# Mutational analysis of a nanobody designed against a retrotransposon gag domain-containing protein

The target was a retrotransposon gag domain-containing protein from Acereae.

Target sequence, possibly a single domain: MQTEVPEFQGSLQLEEFLEWVGIVEKILEFKKVPEREKVALVSTRLRGRAAAWWQQLKLTRNRSGKPKIFDWEKMKGKLHAEFLPHNFQRLMYQRLQNL

Starting nanobody, numbered sequentially rather than by an antibody scheme: EVQLQASGGGLVQAGGSLRLSCAASGRTSSTYAMAWFRQAPGKEREFVTAIRLFVNSTSYTDSVKGRFTISRDNAKNTVYLEMNSLKPEDTAVYYCATKQSVNGGWGPNPSDYDYWGQGTQVTVSS

A model of the two together, with the target as the first chain:
């Protein structure tokens, strides 16, 4: 059984991003990671554009005097804002209307 | 870093069977997918099959569907390729490969795979 989060380099593909987030949450639960360690653990698996984006976000927040992000739900929100397609909610409503 | 050792090749008559193994060592606990490729003399390396390791879903090239089966043994960090109803056109060096990232999918493009084994020869005689 795979026990560590796979790498994520950034994606505009909805399915890739959602799959990766699902894997992250399964691993964090399986390993019973304490809340204050989750963000650090997940950040070690970011590569390429995703890593650069996360480092810049941390730097920008620090320079603005904002608190560090320690909880997974907040990190997940930032990941969604950066990597989830902007039209995702519209696509979801369109599919529900066609049921 | 992942190291891969493919084994189990050999000479077999058409219609026969072989089982290939790909043993992985090193940092294997975060590997997203493993695949088998093959290369016949004078041809480009081609996709055979792959498995996603977090959910055990599989994919096969059309020419091997129903004859080849990919499977895994998590305890040994090993992926297998069971090849049945072998044909002379299956003759090739078979390579295993791993992909560490979810990005780019887990499909037929060799450039999407990060680490490669040395390969094992499969020869199917008429």
């Amino acid at each position: 059984m795979q026990t560590e989060v796979p790498e994520f380099q950034g994606s505009l593909q909805l399915e890739e991003f959602l799959e990766w987030v699902g894997i992250v949450e399964k691993i964090l639960e399986f390993k019973k990671v304490p809340e204050r360690e989750k963000v650090a653990l997940v950040s070690t698996r970011l590569r390429g554009r995703a890593a650069a984006w996360w480092q810049q976000l941390k730097l920008t927040r620090n320079r603005s005097g904002k608190p560090k992000i320690f909880d997974w739900e907040k990190m997940k929100g930032k990941l969604h804002a950066e990597f989830l397609p902007h039209n995702f909610q519209r696509l979801m409503y369109q599919r529900l209307q066609n049921l | 870093e992942v190291q891969l050792q493919a084994s189990g090749g050999g000479l077999v008559q058409a219609g026969g069977s072989l089982r290939l193994s790909c043993a992985a060592s090193g940092r294997t606990s975060s590997t997203y997918a493993m695949a088998w490729f093959r290369q016949a003399p004078g041809k480009e390396r081609e996709f055979v099959t792959a498995i996603r390791l977090f959910v055990n879903s599989t994919s096969y090239t059309d020419s091997v569907k129903g004859r080849f089966t990919i499977s895994r043994d998590n305890a040994k960090n090993t992926v297998y390729l069971e090849m049945n109803s072998l044909k002379p056109e299956d003759t090739a060096v078979y390579y295993c490969a791993t992909k560490q990232s979810v990005n780019g999918g887990w499909g037929p493009n060799p450039s999407d795979y990060d680490y490669w084994g040395q390969g094992t020869q499969v020869t199917v005689s008429s």

All structures and binding outcomes described here were predicted computationally, not measured.

## 1. Y32→N

The CDR1 mutation Y32→N ranked far lower than the starting design, which remained the baseline. Y32 had rested against target E19 and hydrogen-bonded to it. Asparagine is also polar, but probably lacked the reach and surface of the ring. The mutant could not be placed reliably, so its contacts were unknown.

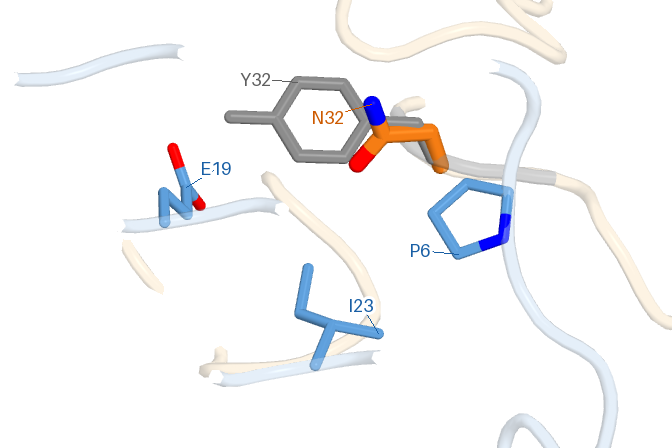
Y32→N overlaid on the baseline pose, with the old side chain gray, the new one orange and target P6, E19 and I23 blue. Only one of the repeated predictions is pictured each time, with dashes for its possible hydrogen bonds; the description keeps to bonds found in a majority of the models.

## 2. Y32→I

With Y32→I, the design also ranked far below the baseline. Isoleucine offered hydrophobic bulk, but neither a flat ring nor a hydroxyl for target E19. No dependable binding mode emerged, suggesting that hydrophobicity alone could not replace tyrosine.

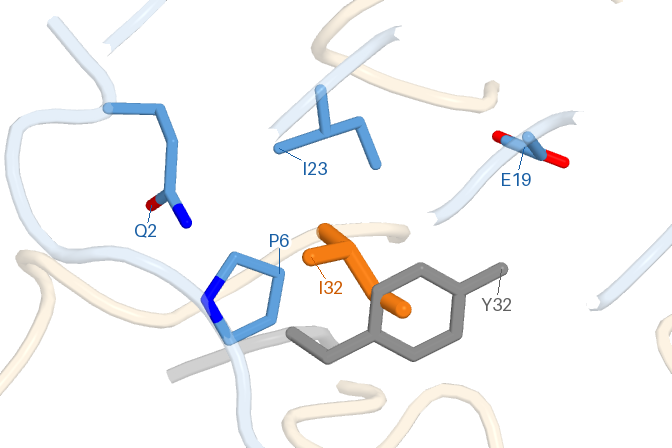
Y32→I beside target Q2, P6, E19 and I23.

## 3. S29→E/L53→I

The pair S29→E/L53→I ranked much lower and was discarded. In CDR1, S29 had made backbone hydrogen bonds with target Q2, T3 and E4 and a side-chain bond to E4, while L53 in CDR2 lay against Q2. A glutamate next to E4 may have been repelled, but the new pose was uncertain and neither mutation was tested alone.

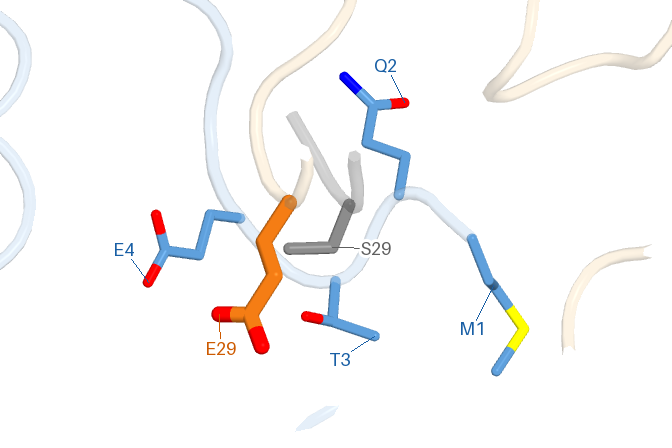
S29→E alongside target M1, Q2, T3 and E4.

## 4. N103→D

N103→D, in CDR3, ranked far higher and became the baseline. N103 had hydrogen-bonded to target E16 and to the backbone of Q9 and G10. D103 extended the backbone bonding to target S11 and spread its packing from Q9 to F8 and S11. Binder S101 also gained contact with Q9, and the backbone of binder G105 bonded to E16.

A carboxylate readily accepts hydrogen bonds from successive backbone amides. That fit to the target loop plausibly outweighed the cost of bringing a negative charge near E16.

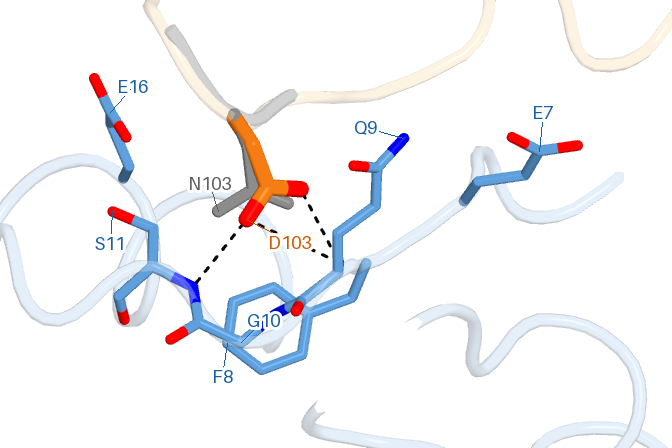
N103→D with target residues E7 to S11 and E16.

## 5. R27→G

Made on the D103 baseline, R27→G ranked far lower. The contacts did not explain this: in that baseline, the CDR1 arginine had merely sat near the similarly charged target R45. Glycine may have made the loop too flexible, although the mutant gave no reliable complex in which to check.

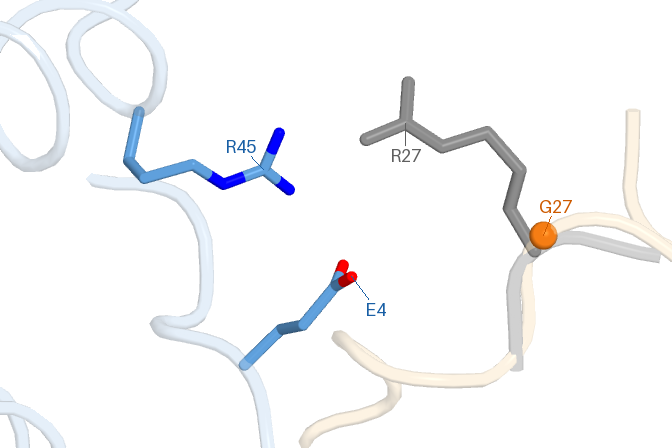
R27→G superimposed on the baseline pose, near target E4 and R45.

## 6. S30→R/S101→L

The design carrying S30→R/S101→L fell far below the baseline. S30 in CDR1 had touched target E4 and hydrogen-bonded to R45, and S101 in CDR3 had lain against target E7 and Q9. Arginine could have repelled R45, or leucine could have crowded a polar site. With both changed and the binding geometry uncertain, the cause remained open.

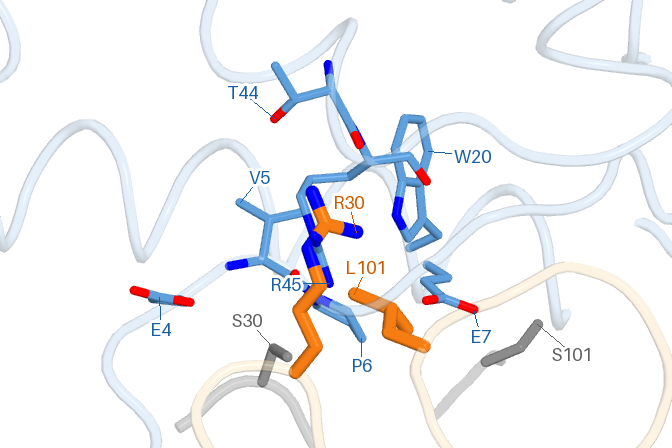
S30→R/S101→L overlaid on the baseline pose, with target residues including E4, E7, W20 and R45.

## 7. Y32→F

Y32→F ranked lower, though less severely than the earlier mutations at this position. F32 kept the packing against target E19 and I23 and added P6, while binder V102 gained contact with target E16. The hydrogen bond to E19, however, disappeared with the hydroxyl. The ring thus appeared to do much of the work, with the hydroxyl adding something that extra packing did not replace.

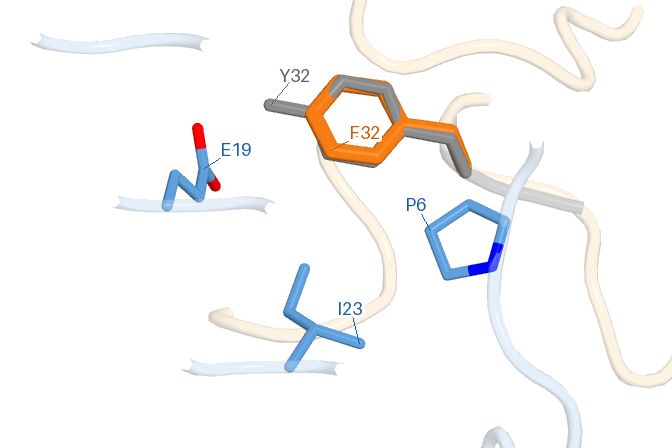
Y32→F among target P6, E19 and I23.

## 8. S57→K/Q100→R

Together, S57→K/Q100→R ranked higher, and both were carried forward. Position 57 in CDR2 made no persistent target contact before or after. In CDR3, R100 retained the main-chain hydrogen bonding to target E7 and added packing and a salt bridge with that glutamate. Binder Y32 also reached target P6. Charge complementarity at E7 was the more visible explanation, but a contribution from K57 could not be excluded.

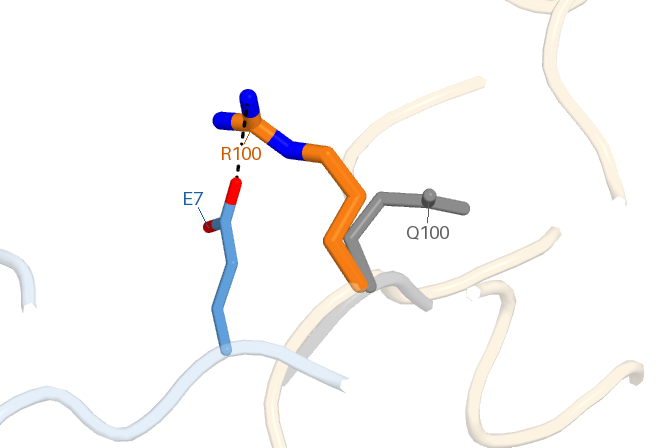
Q100→R next to target E7.

## 9. F54→S

F54→S ranked far lower than the new baseline. This CDR2 phenylalanine had spanned target Q2, E4 and P6 in the N-terminal loop and the helical residues I23 and I27. Serine reached only I23. Binder T28 and R72 also lost their hydrogen bonds to Q2, and binder V102 lost contact with target F8. The ring seemed both to cover a largely hydrophobic patch and to steady other parts of the interface.

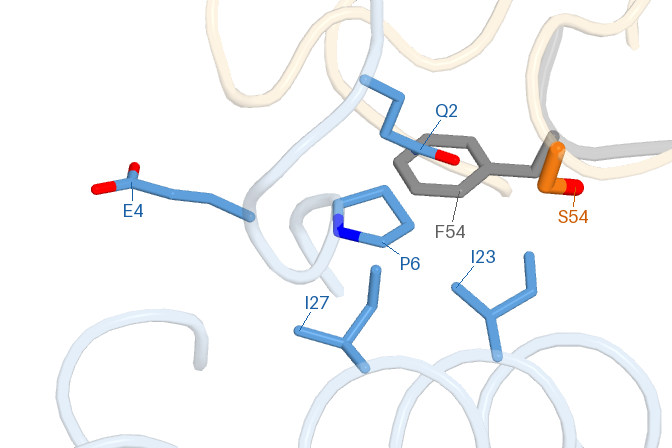
F54→S facing target Q2, E4, P6, I23 and I27.

## 10. R100→V

A lower ranking followed R100→V, so arginine stayed. Valine preserved the main-chain bonding and packing with target E7 but could not form the salt bridge. Contacts of binder Y32 with target P6 and binder F54 with target E4 also lapsed. Because K57 was unchanged, position 100 mattered in its own right, probably through a preference for a long, positive side chain near E7.

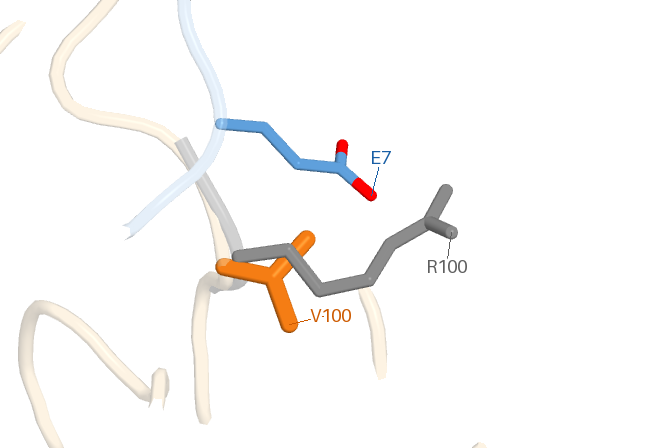
R100→V beside target E7.

## 11. R52→H/D103→N

Combining R52→H/D103→N placed the design far below the baseline. In CDR2, histidine exchanged the salt bridge with target E19 for a hydrogen bond and packing. N103 still engaged target Q9 and G10, but no longer F8 or S11. The reversion undid the large gain of design 4 and probably contributed, while the cost of H52, if any, could not be separated.

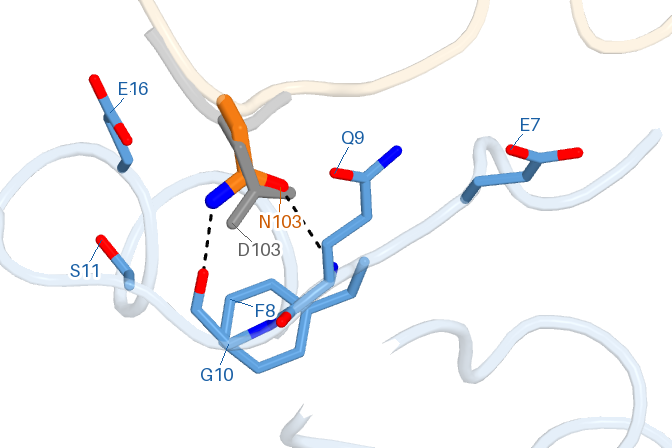
D103→N with the target loop from E7 to S11 and E16.

## 12. Y32→D/S101→R

Y32→D/S101→R ranked much lower. Whereas Y32 had engaged target P6, E19 and I23, D32 held no lasting contact. R101 hydrogen-bonded to target Q9 but gave up E7. Elsewhere, binder F54, V102 and G105 lost contacts with target E4, F8 and E16, respectively, and binder D103 came against E16. Replacing the ring with an acid near E19 was a likely cause, consistent with the other Y32 mutants, although R101 may have shared the responsibility.

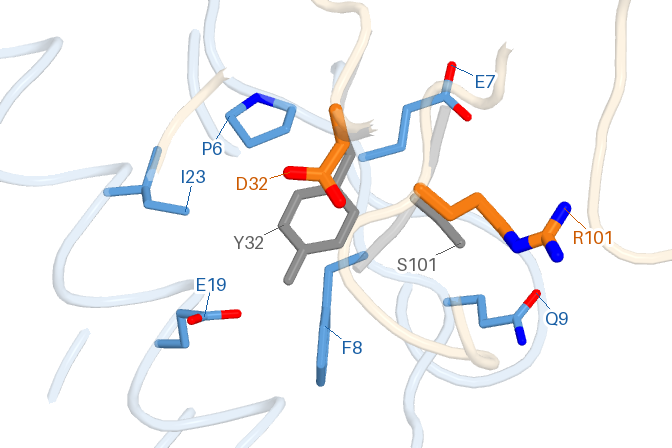
Y32→D/S101→R with target P6 to Q9, E19 and I23.

## 13. W106→A

The CDR3 mutation W106→A ranked higher and was adopted into the baseline. Neither tryptophan nor alanine contacted the target consistently. Binder D103 no longer lay close to the negative charge of target E16, and binder Y32 lost its contact with target P6. Removing the bulky indole may have let CDR3 settle more favorably, but direct contacts did not account for the gain.

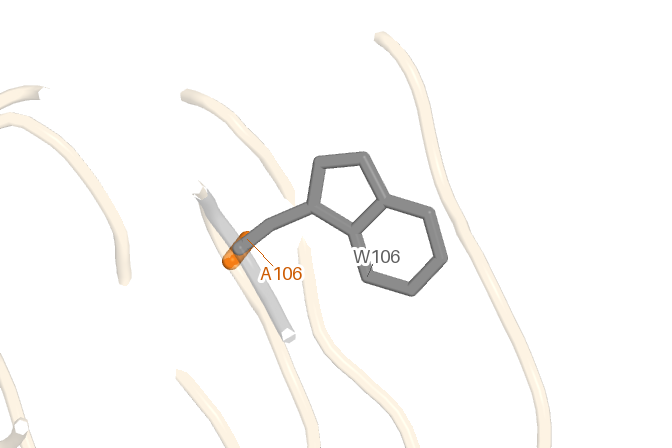
W106→A, with no target residue near enough to be drawn.

## 14. S29→K

S29→K left the ranking essentially unchanged and was not retained. Lysine lost the side-chain hydrogen bond to target E4, yet still lay against it and kept the backbone bonds to Q2, T3 and E4. This position therefore seemed to act mainly through its backbone, with the serine hydroxyl dispensable.

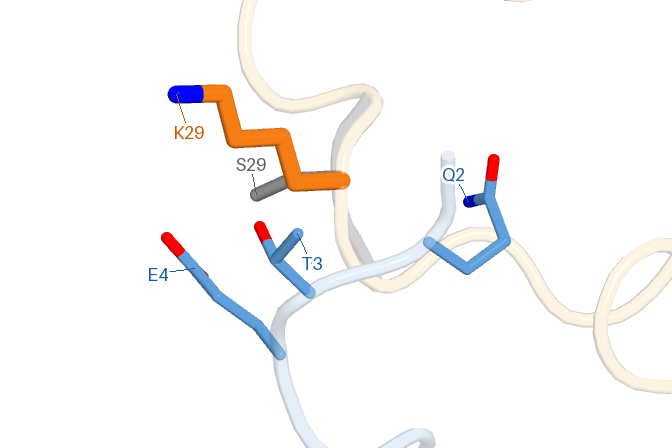
S29→K alongside target Q2, T3 and E4.

## 15. Y32→P

The Y32→P design ranked far lower than the baseline. Proline touched only target P6, giving up the hydrogen bond to E19 and the packing against E19 and I23. Binder F54 also lost contact with target E4. The missing aromatic ring was again the simplest explanation, perhaps compounded by the constraint proline places on the backbone.

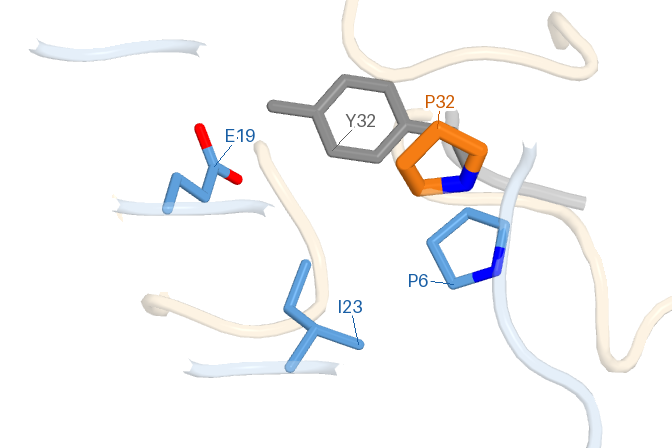
Y32→P near target P6, E19 and I23.

## 16. T31→L

T31→L ranked about level with the baseline, which kept its threonine. Both residues bonded to target Q2 through the CDR1 backbone, an interaction that needs no particular side chain. The salt bridge between binder R100 and target E7 was lost without evident penalty, suggesting that this close pairing was not essential.

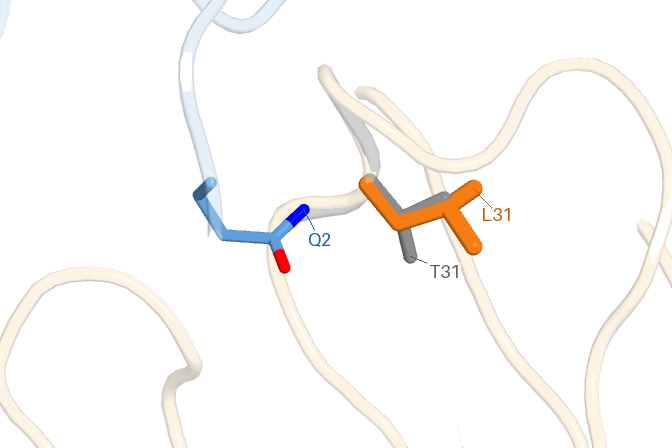
T31→L beside target Q2.

## 17. R100→K

R100→K made no appreciable difference to the ranking, and the baseline stood. Lysine maintained the main-chain bonding and packing with target E7 without a salt bridge. Valine had shown the same contacts yet ranked lower, so these alone did not distinguish the two. A flexible, positively charged side chain near E7 may have been sufficient.

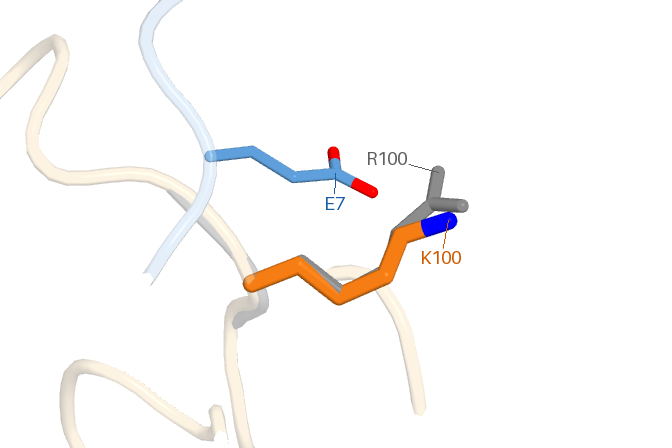
R100→K next to target E7.

## 18. S29→R

With S29→R, the design ranked on a par with the baseline and did not replace it. Arginine formed a salt bridge with target E4 in place of the serine hydrogen bond and kept the main-chain pairing with T3 and E4, but lost the backbone bond to Q2. As with lysine, positive charge brought no net gain, again pointing to the main-chain pairing as the chief role of this position.

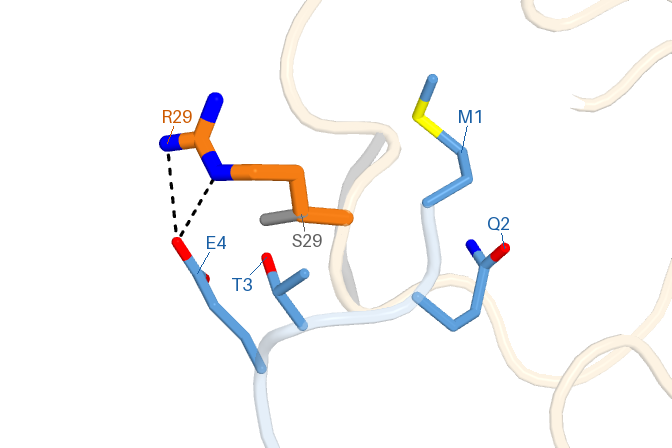
S29→R alongside target M1, Q2, T3 and E4.

## The final design and the preferences of the target

The best design was design 13, carrying S57→K/Q100→R/N103→D/W106→A. It ranked far higher than the starting nanobody, and its interface was predicted with confidence.

Final sequence: EVQLQASGGGLVQAGGSLRLSCAASGRTSSTYAMAWFRQAPGKEREFVTAIRLFVNKTSYTDSVKGRFTISRDNAKNTVYLEMNSLKPEDTAVYYCATKRSVDGGAGPNPSDYDYWGQGTQVTVSS

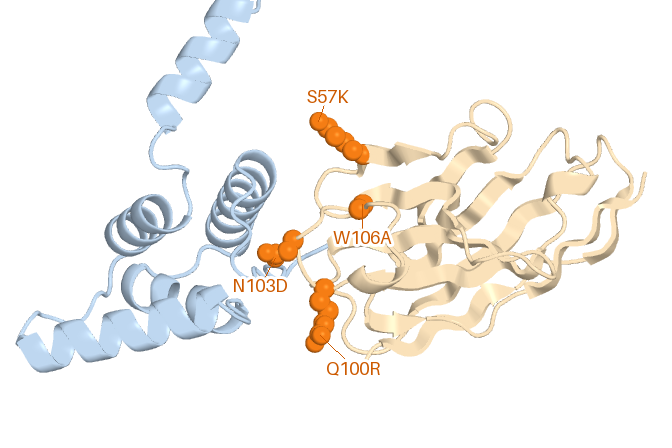
The final complex, with the target pale blue, the binder pale orange and the side chains that differ from the start as orange spheres.

The predictions favored a binder that followed the target's N-terminal loop with backbone hydrogen bonds and set aromatic rings against the neighboring helix. Binder position 32 was best served by tyrosine, with its ring against target E19 and I23 and its hydroxyl bonded to E19. Position 54 favored the large phenylalanine, spanning loop and helix, over serine.

In CDR3, the predictions favored aspartate at 103, facing the backbone of target Q9 to S11, and arginine or lysine at 100, near target E7. Alanine was preferred to tryptophan at 106, away from direct contact. Binder V102 against target P6, F8 and W20, and binder R52 paired with target E19, also belonged to the modelled interface, though their individual importance was not tested, nor was that of K57. Positions 29 and 31 appeared to work through the backbone, accepting lysine or arginine and leucine, respectively, without benefit.

For predicted binding, the mutations to avoid were removal of the ring at binder position 32 or 54, glycine at 27 and, less severely, phenylalanine at 32 or valine at 100. An acid at 29 near target E4 and an arginine at 30 near target R45 were also suspect, although each was seen only alongside another mutation.